# Substitutions in a nanobody designed against an aliphatic sulfonate ABC transporter ATP-binding protein

The target is a bacterial aliphatic sulfonate ABC transporter ATP-binding protein.

Target sequence: MSFSTYTETTTPVKESAASSARTALSSSKGGTHLHLKGVVKKFGELEVLKGIDLEIEKGQFIAIVGRSGCGKSTLLRLIAGLDRHNAGTLSADGHADLASTDIRLMFQDDRLLPWKSVIDNIGLGLKGDWKPRALRVLEEVGLSDKADVWPAKLSGGQRQRVALARALIHQPQLLLLDEPLGALDALTRIEMQRLIERLWQQHGFTVLLVTHDVQEAVQLADRVIVLEQGQIGMDKAVDLARPREQASADVSAIEGKVLKRVLGQ

Starting nanobody: EVQLVESGGGLVKPGGSLRLSCAASGFTISEYYSFWFRQAPGKEREFVSAIDDDGSIHYADSVKGRFTISRDNAKNSLYLQMNSLRAEDTAVYYCVTFRSSRVFYLYYWGQGTLVTVSS

Folding the sequences together gives this model.
């Protein structure tokens, strides 16, 4: 795992007139529509993404899986604005400038400030009367009693819940998850998956999950994208009712198909 | 391009002192949370000291009274004065900066400088 180093330039998020009309008719911001057309990314002579075509509907939960080095983290970074594509177009709700979209990225490491309490971590960078909002999101992630605790006193799963609350206080339209549960034990991972699913259903944001775990992808996502050496190898709809039972016959059948593609069988 | 470059590490006897420096380039260090972590061989990274974005200063209990963090905005640099050094202070010391961005949380890490406290 490496940190990227970069200089960030941002503008305040602005909604289009059409998007604002839809938001005014509902009580939430909702998700965002993403459209990637012919997206290419190179590092020197190495072409990591070789013309990605992908359309994601508002409120969809998308998982991207693939072997190490297939380009999934690179794709996520382009969507997050951490890097620029070399060719093609990338737009959200028809706007090529993703600065107008409320995007939050959650990494595998929690990135909590160790000298700040849980609630102060959640409120980072916020002005005004943010504490009531922070307490509400803390309740949503099941940590109401931990507001004044320091990160060192938390389990790994609790730290990830705080990181999730810190993302959610911004009411994102698009939540990007970069192997968010990779360091957690199996039971804690299941609990976090259920939490993410519940929050997604409640808030209606669009999710893009990068994971190497096919079981996680099929458990959570509406569609599983298999990325192979910079190209989309499979786009599998997971047409199963929620909540999904782990290891049910229907879930296992889709997992098997996806895993065979990831392994090249 | 953003860089943090630590210097000033070395070998020192118990009870001695060292001053670590961290030069930032590609950004203005005063606009960021600035802090030091350390990592001893085989151990997890440990918080040492921080300057918050409002200028308030924080120390881990293990270093309070012995270490002093400071920042020189004109030189775009962060410092750690380490006094009364102990064997348990032996570690690689990392200069780190942090800022919340629109999309995610920006951490910039230096490569680290080794401090060895040994008789």

None of these binders has been made or assayed, and all structures and binding effects are computed predictions.

## S100E and F104A

In the binder's CDR3, Ser100 grazes target Arg104 and Leu124, while Phe104 lies against target Tyr6, Leu82, Leu105 and Phe107. The predicted effect of replacing both is positive, and this mutant becomes the current lead.

Ala104 retains contact with target Leu105 and Phe107, and Glu100 only brushes target Leu124 and Gly125. Binder Val103 now reaches target Leu82, and binder Tyr105 hydrogen-bonds to target His170. Removing the ring may let the loop settle better, although neither substitution is isolated.

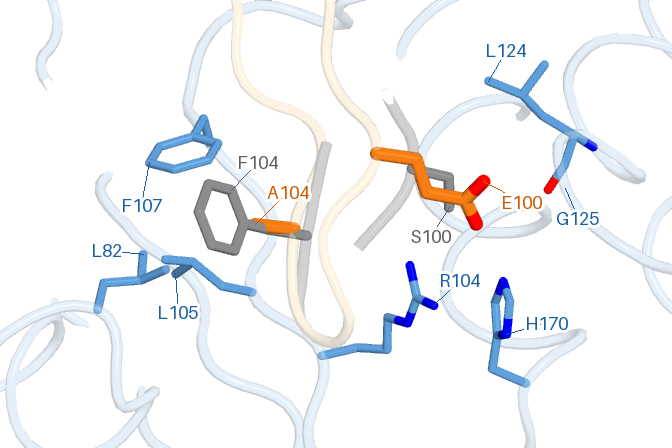
F104A and S100E, with old side chains gray, new ones orange and target residues, including Leu82, Leu105, Phe107 and Leu124, blue. The close-ups each come from a single predicted structure, whose polar contacts are dashed; a bond that most other predictions lack is treated as absent in the text.

## H58L and Y108A

Binder His58 in CDR2 rests against target Trp115, and Tyr108 in CDR3 makes marginal contact with target Thr7. The calculation disfavors this mutant, and the current lead stands.

Leu58 still meets Trp115, whereas Ala108 has no persistent partner. Either lost ring could matter, but the contacts offer no clear explanation.

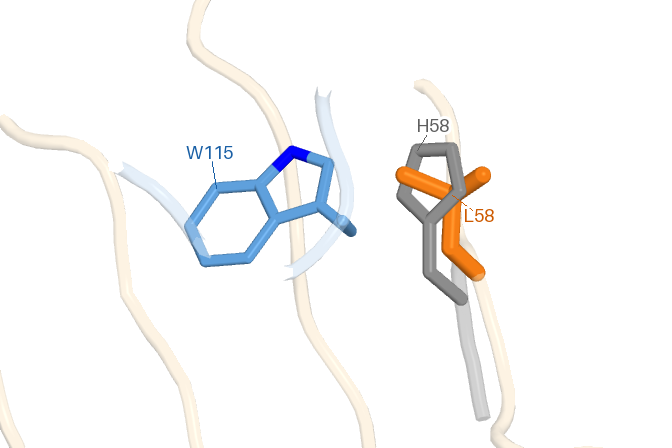
H58L beside target Trp115.

## Y33F and R99P

Binder Tyr33 in CDR1 contacts target Leu113, Trp115 and Leu124, while Arg99 in CDR3 makes no lasting target contact. Together the substitutions have a negative predicted effect, and neither is kept.

Phe33 preserves those contacts and adds target Lys116, and Pro99 stays off the interface. However, binder Val103 loses target Leu82, and binder Tyr105 loses its bond to target His170. Proline's restricted backbone may disturb CDR3, though the missing hydroxyl could also contribute.

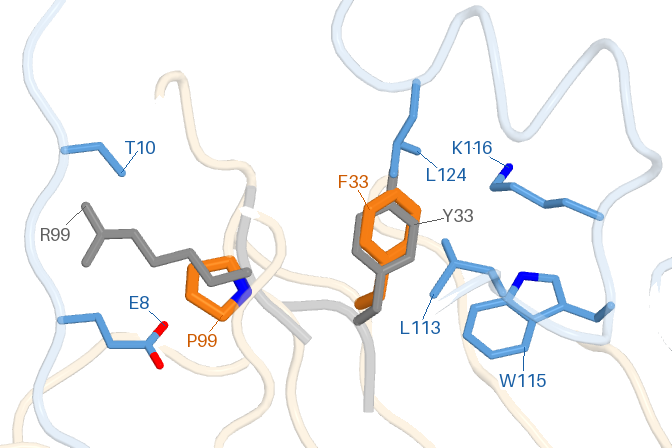
Y33F and R99P with target Leu113, Trp115, Lys116 and Leu124.

## D52E and L106R

Binder Asp52 in CDR2 touches and hydrogen-bonds to target Trp115 and forms a salt bridge with target Lys116. Leu106 in CDR3 contacts target Phe107. This mutant is disfavored by the calculation and is dropped.

Glu52 maintains both polar interactions. Arg106 gives up a nonpolar contact and sits near target Arg77, making charge repulsion a plausible cause.

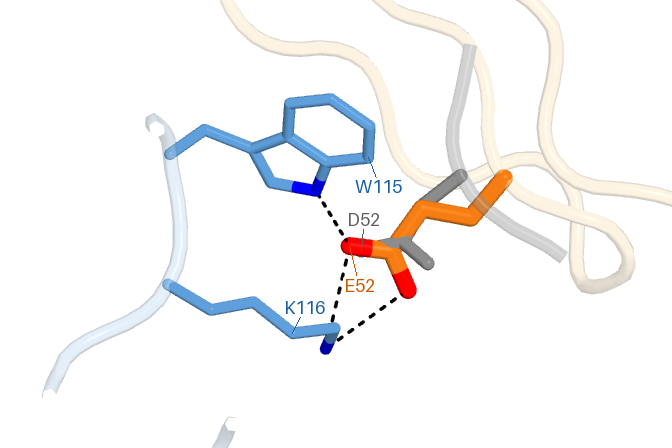
D52E with target Trp115 and Lys116.

## D52E and E100S

Binder Asp52, the partner of target Trp115 and Lys116, now changes alongside Glu100, which skims target Leu124 and Gly125. The predicted effect is roughly neutral, so the current lead is retained.

Glu52 again keeps the hydrogen bond and salt bridge, and Ser100 finds no stable contact. The pose shifts, and binder Tyr105 loses a hydrogen bond to target Arg104. Either acid appears able to serve at position 52.

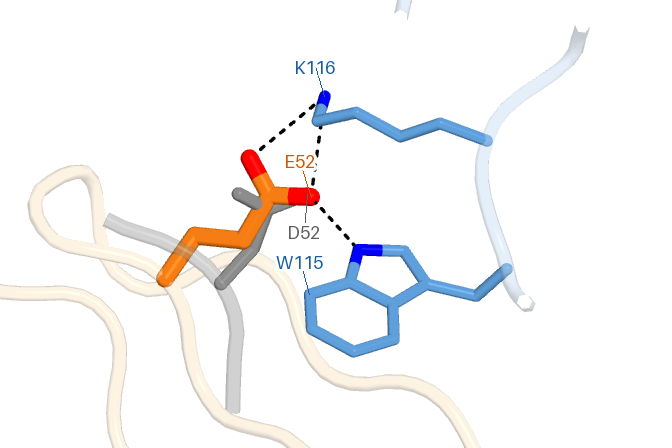
D52E next to target Trp115 and Lys116.

## D52N and E100N

Amides replace the same binder acids, Asp52 at target Trp115 and Lys116, and Glu100 near target Leu124 and Gly125. The calculation shows little preference, leaving the current lead in place.

Asn52 hydrogen-bonds to Trp115 but loses the salt bridge. Asn100 hydrogen-bonds to target Arg104 and the Leu124 backbone. Elsewhere, binder Arg102 and Tyr105 gain bonds to the target backbone, while binder Tyr33, Val103 and Ala104 lose some packing. These gains and losses may cancel.

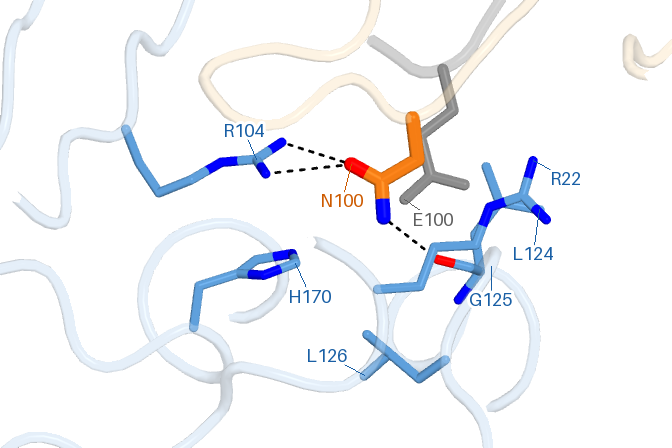
E100N with target Arg104, Leu124 and Gly125.

## A104I and Y107E

Binder Ala104 touches target Leu105 and Phe107. Tyr107, also in CDR3, lies along target Arg111 and hydrogen-bonds to the backbone of target Leu112. Here the predicted effect is negative, and the mutant is set aside.

In a shifted pose, Ile104 additionally reaches target Tyr6 and Leu82, and Glu107 stays against Arg111 but approaches target Asp109. Binder Glu100 gains a salt bridge to target Arg104, yet binder Val103 and Tyr105 lose target Leu82 and His170, respectively. Repulsion between the acids, renewed bulk at position 104, or both may be responsible.

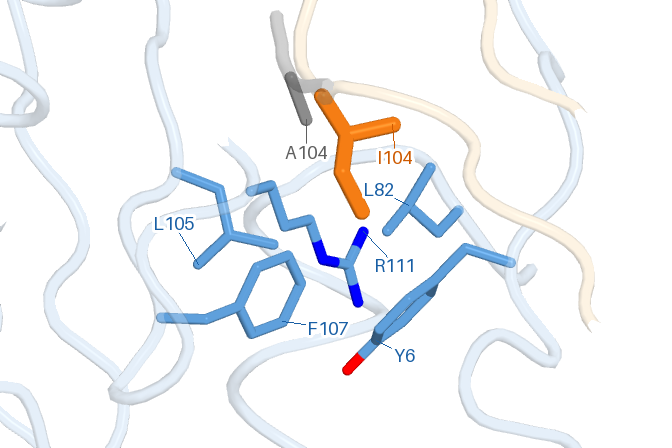
A104I among target Tyr6, Leu82, Leu105 and Phe107.

## Y105T and Y107F

Binder Tyr105 hydrogen-bonds to target Arg104 and His170, contacts target Leu124 and Arg166, and bonds through its backbone to target Arg111. Binder Tyr107 engages target Arg111 and Leu112. Predicted binding is essentially unchanged, and neither substitution is adopted.

Thr105 keeps the backbone bond and rests against Arg111, while Phe107 meets target Arg111 and Leu113. A new salt bridge from binder Glu100 to target Arg104 may help offset the lost tyrosine interactions.

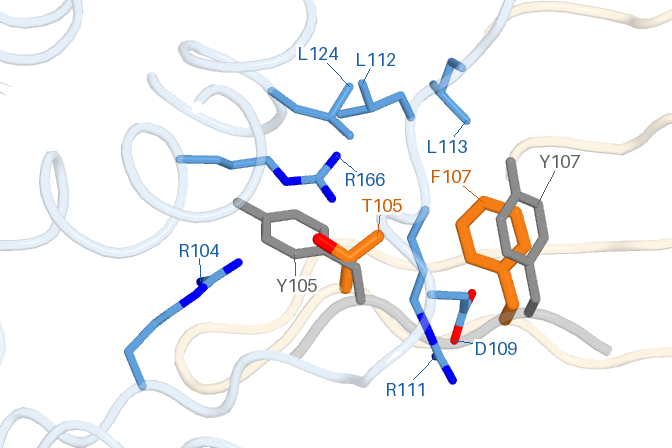
Y105T and Y107F with target Arg104, Arg111, Leu113 and Arg166.

## D52E and Y107Q

Binder Asp52 pairs with target Trp115 and Lys116, and binder Tyr107 with target Arg111 and the Leu112 backbone. The calculation favors this mutant, which becomes the current lead.

Glu52 preserves the aspartate's interactions. Gln107 contacts Arg111 without the Leu112 bond, and binder Glu100 gains the salt bridge to target Arg104. Unlike glutamate, glutamine brings no negative charge toward target Asp109, which may explain its suitability, although the gain belongs to the pair.

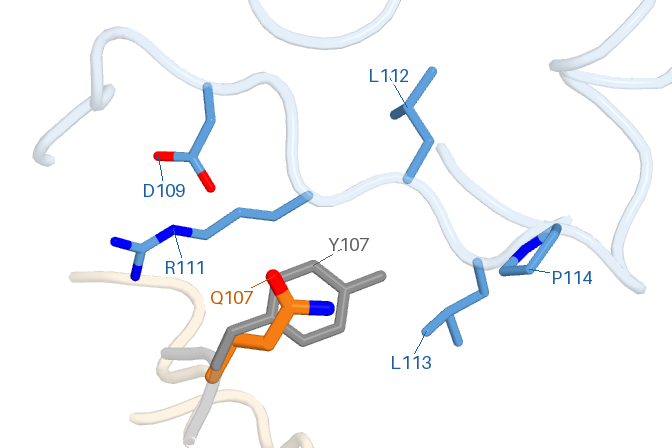
Y107Q with target Asp109, Arg111 and Leu112.

## F35I and R102I

Binder Phe35 in CDR1 contacts target Trp115. Arg102 in CDR3 lies against target Ala99, hydrogen-bonds to the target Thr101 backbone, and uses its own backbone to bond to target Arg104. This mutant is about level with the current lead in the prediction and is not carried forward.

Ile35 still meets Trp115, while Ile102 retains only the bond to Arg104. Compensation may come from binder His58, now hydrogen-bonded to Trp115, and binder Leu106, now touching target Leu82.

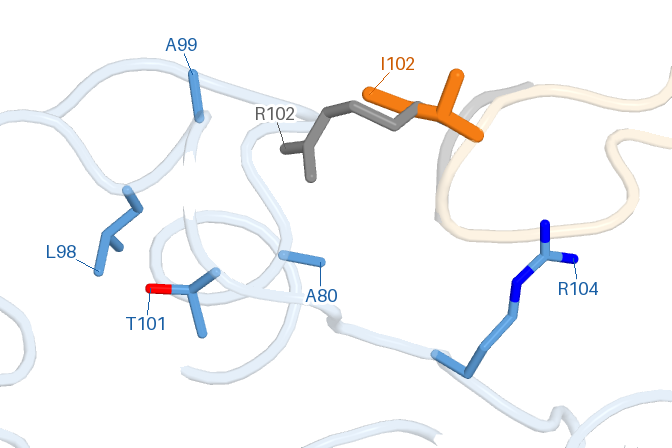
R102I with target Ala99, Thr101 and Arg104.

## E52M and R102Y

Binder Glu52 makes polar contacts with target Trp115 and Lys116, while binder Arg102 engages target Ala99, Thr101 and Arg104. The predicted effect is strongly negative, so the current lead remains.

Met52 touches Trp115 with neither hydrogen bond nor salt bridge, and Tyr102 keeps only its backbone bond to Arg104. Binder Tyr33 and Phe37 also lose target Trp115 and Pro114, respectively. Because similar losses at position 102 are tolerated in the preceding mutant, removing polarity at 52 seems the likelier cause, though tyrosine's bulk may contribute.

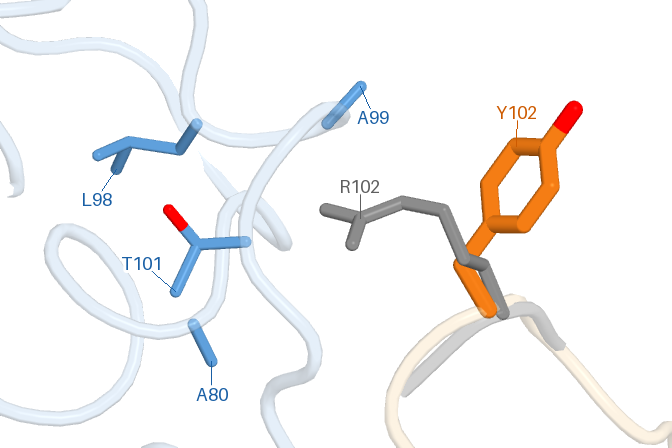
R102Y with target Ala80, Leu98, Ala99 and Thr101.

## S101T and V103T

In CDR3, Ser101 lightly contacts target Leu82 and Arg104. Binder Val103 sits against target Leu82 and Ile103 and pairs backbone to backbone with Leu105 in a target strand. The mutant is favored by the calculation and takes over as the current lead.

Thr101 remains peripheral. Thr103 keeps the Ile103 contact and strand pairing, touches target Ala80 and hydrogen-bonds to its backbone. Binder Arg102 gains bonds to the backbone of target Leu98 and Ala99, and binder Ala104 reaches Leu82. Threonine plausibly suits position 103 by adding a hydroxyl to a valine-like shape, although S101T may also help.

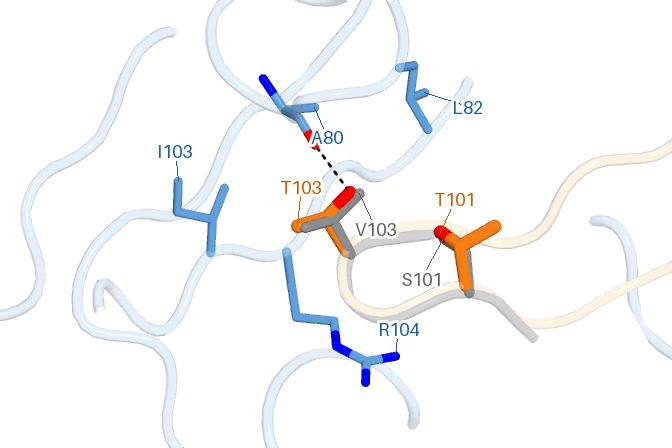
V103T and S101T with target Ala80, Leu82, Ile103 and Arg104.

## A104T and Y105L

Binder Ala104 contacts target Leu82, Leu105 and Phe107, and binder Tyr105 engages target Arg104, Arg111, Leu124 and Arg166. Replacing them has a negative predicted effect, and the current lead is kept.

Thr104 retains its neighbors and adds a bond to the target Leu105 backbone. Binder Leu105 keeps Arg111 and Leu124 but loses Arg166 and the hydrogen bond to Arg104. The salt bridge from binder Glu100 also disappears, so reduced polar contact with target Arg104 may underlie the result.

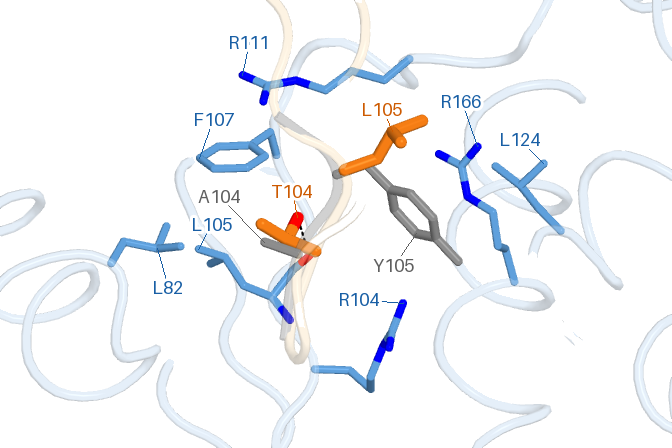
Y105L and A104T with target Arg104, Leu105, Phe107, Leu124 and Arg166.

## R102I and T103W

Binder Arg102 bonds to the backbone of target Leu98, Ala99 and Thr101, while binder Thr103 engages target Ala80, Ile103 and Leu105. The calculation disfavors the pair, which is not adopted.

Both new residues keep the bonds made by their own backbones, but the side-chain hydrogen bonds vanish. Trp103 contacts Ala80 and Ala99 and loses target Ile103. The indole may be too large here, and the lost polar contacts probably add to the cost.

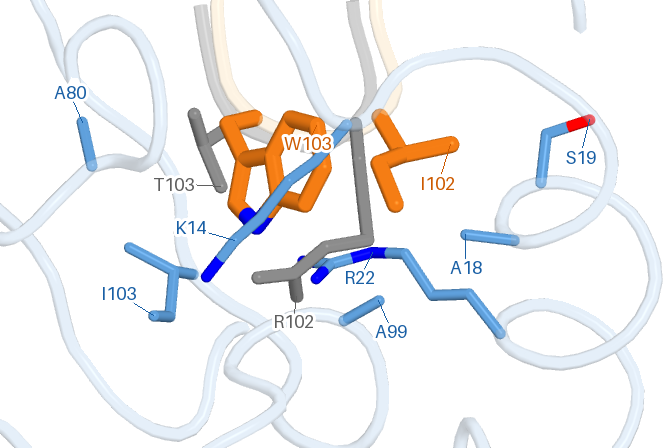
T103W and R102I, with the old binder overlaid on the new pose, near target Ala80, Ala99 and Ile103.

## The design with D52E, S100E, S101T, V103T, F104A and Y107Q

The best design overall is strongly favored over the start by the calculation, and its interface is predicted with confidence.

Final nanobody: EVQLVESGGGLVKPGGSLRLSCAASGFTISEYYSFWFRQAPGKEREFVSAIEDDGSIHYADSVKGRFTISRDNAKNSLYLQMNSLRAEDTAVYYCVTFRETRTAYLQYWGQGTLVTVSS

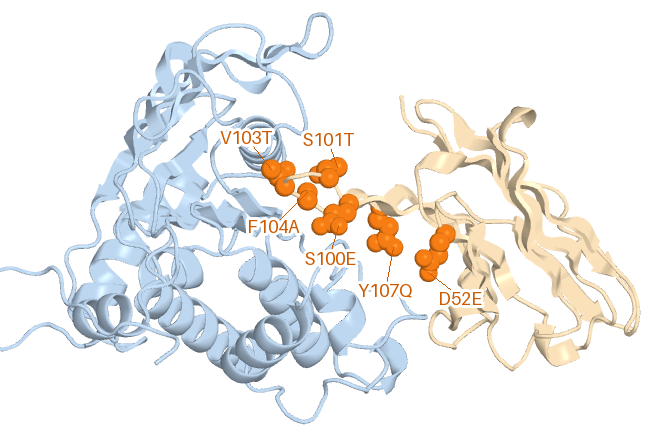
The final complex, with the target pale blue, the binder pale orange and side chains that differ from the start as orange spheres.

The predictions favor a binder that covers the target loop from Leu113 to Lys116 with a largely aromatic surface, here Tyr33, Phe35, Phe37, Phe47, Ala50, His58 and Phe98. They also favor a polar residue at binder position 52. Glutamate there engages both target Trp115 and Lys116, and asparagine is tolerated in one combination.

In CDR3, the favored design uses its backbone at positions 102, 103 and 105 to hydrogen-bond to target Arg104, Leu105 and Arg111. Binder Arg102 and a compact Thr103 add bonds to the target backbone, and a small Ala104 fits against target Leu82, Leu105 and Phe107. Binder Glu100 and Tyr105 share target Arg104, with a nonpolar residue following at 106 and an uncharged one at 107. Arg102 and Tyr105 appear replaceable when other contacts compensate.

Since all substitutions come in pairs, individual preferences remain inferences. The predictions argue against bulk at binder positions 103 and 104, proline at 99, positive charge at 106 near target Arg77, negative charge at 107 near target Asp109 and, most strongly, losing the polar side-chain contacts at 52 and 102 together.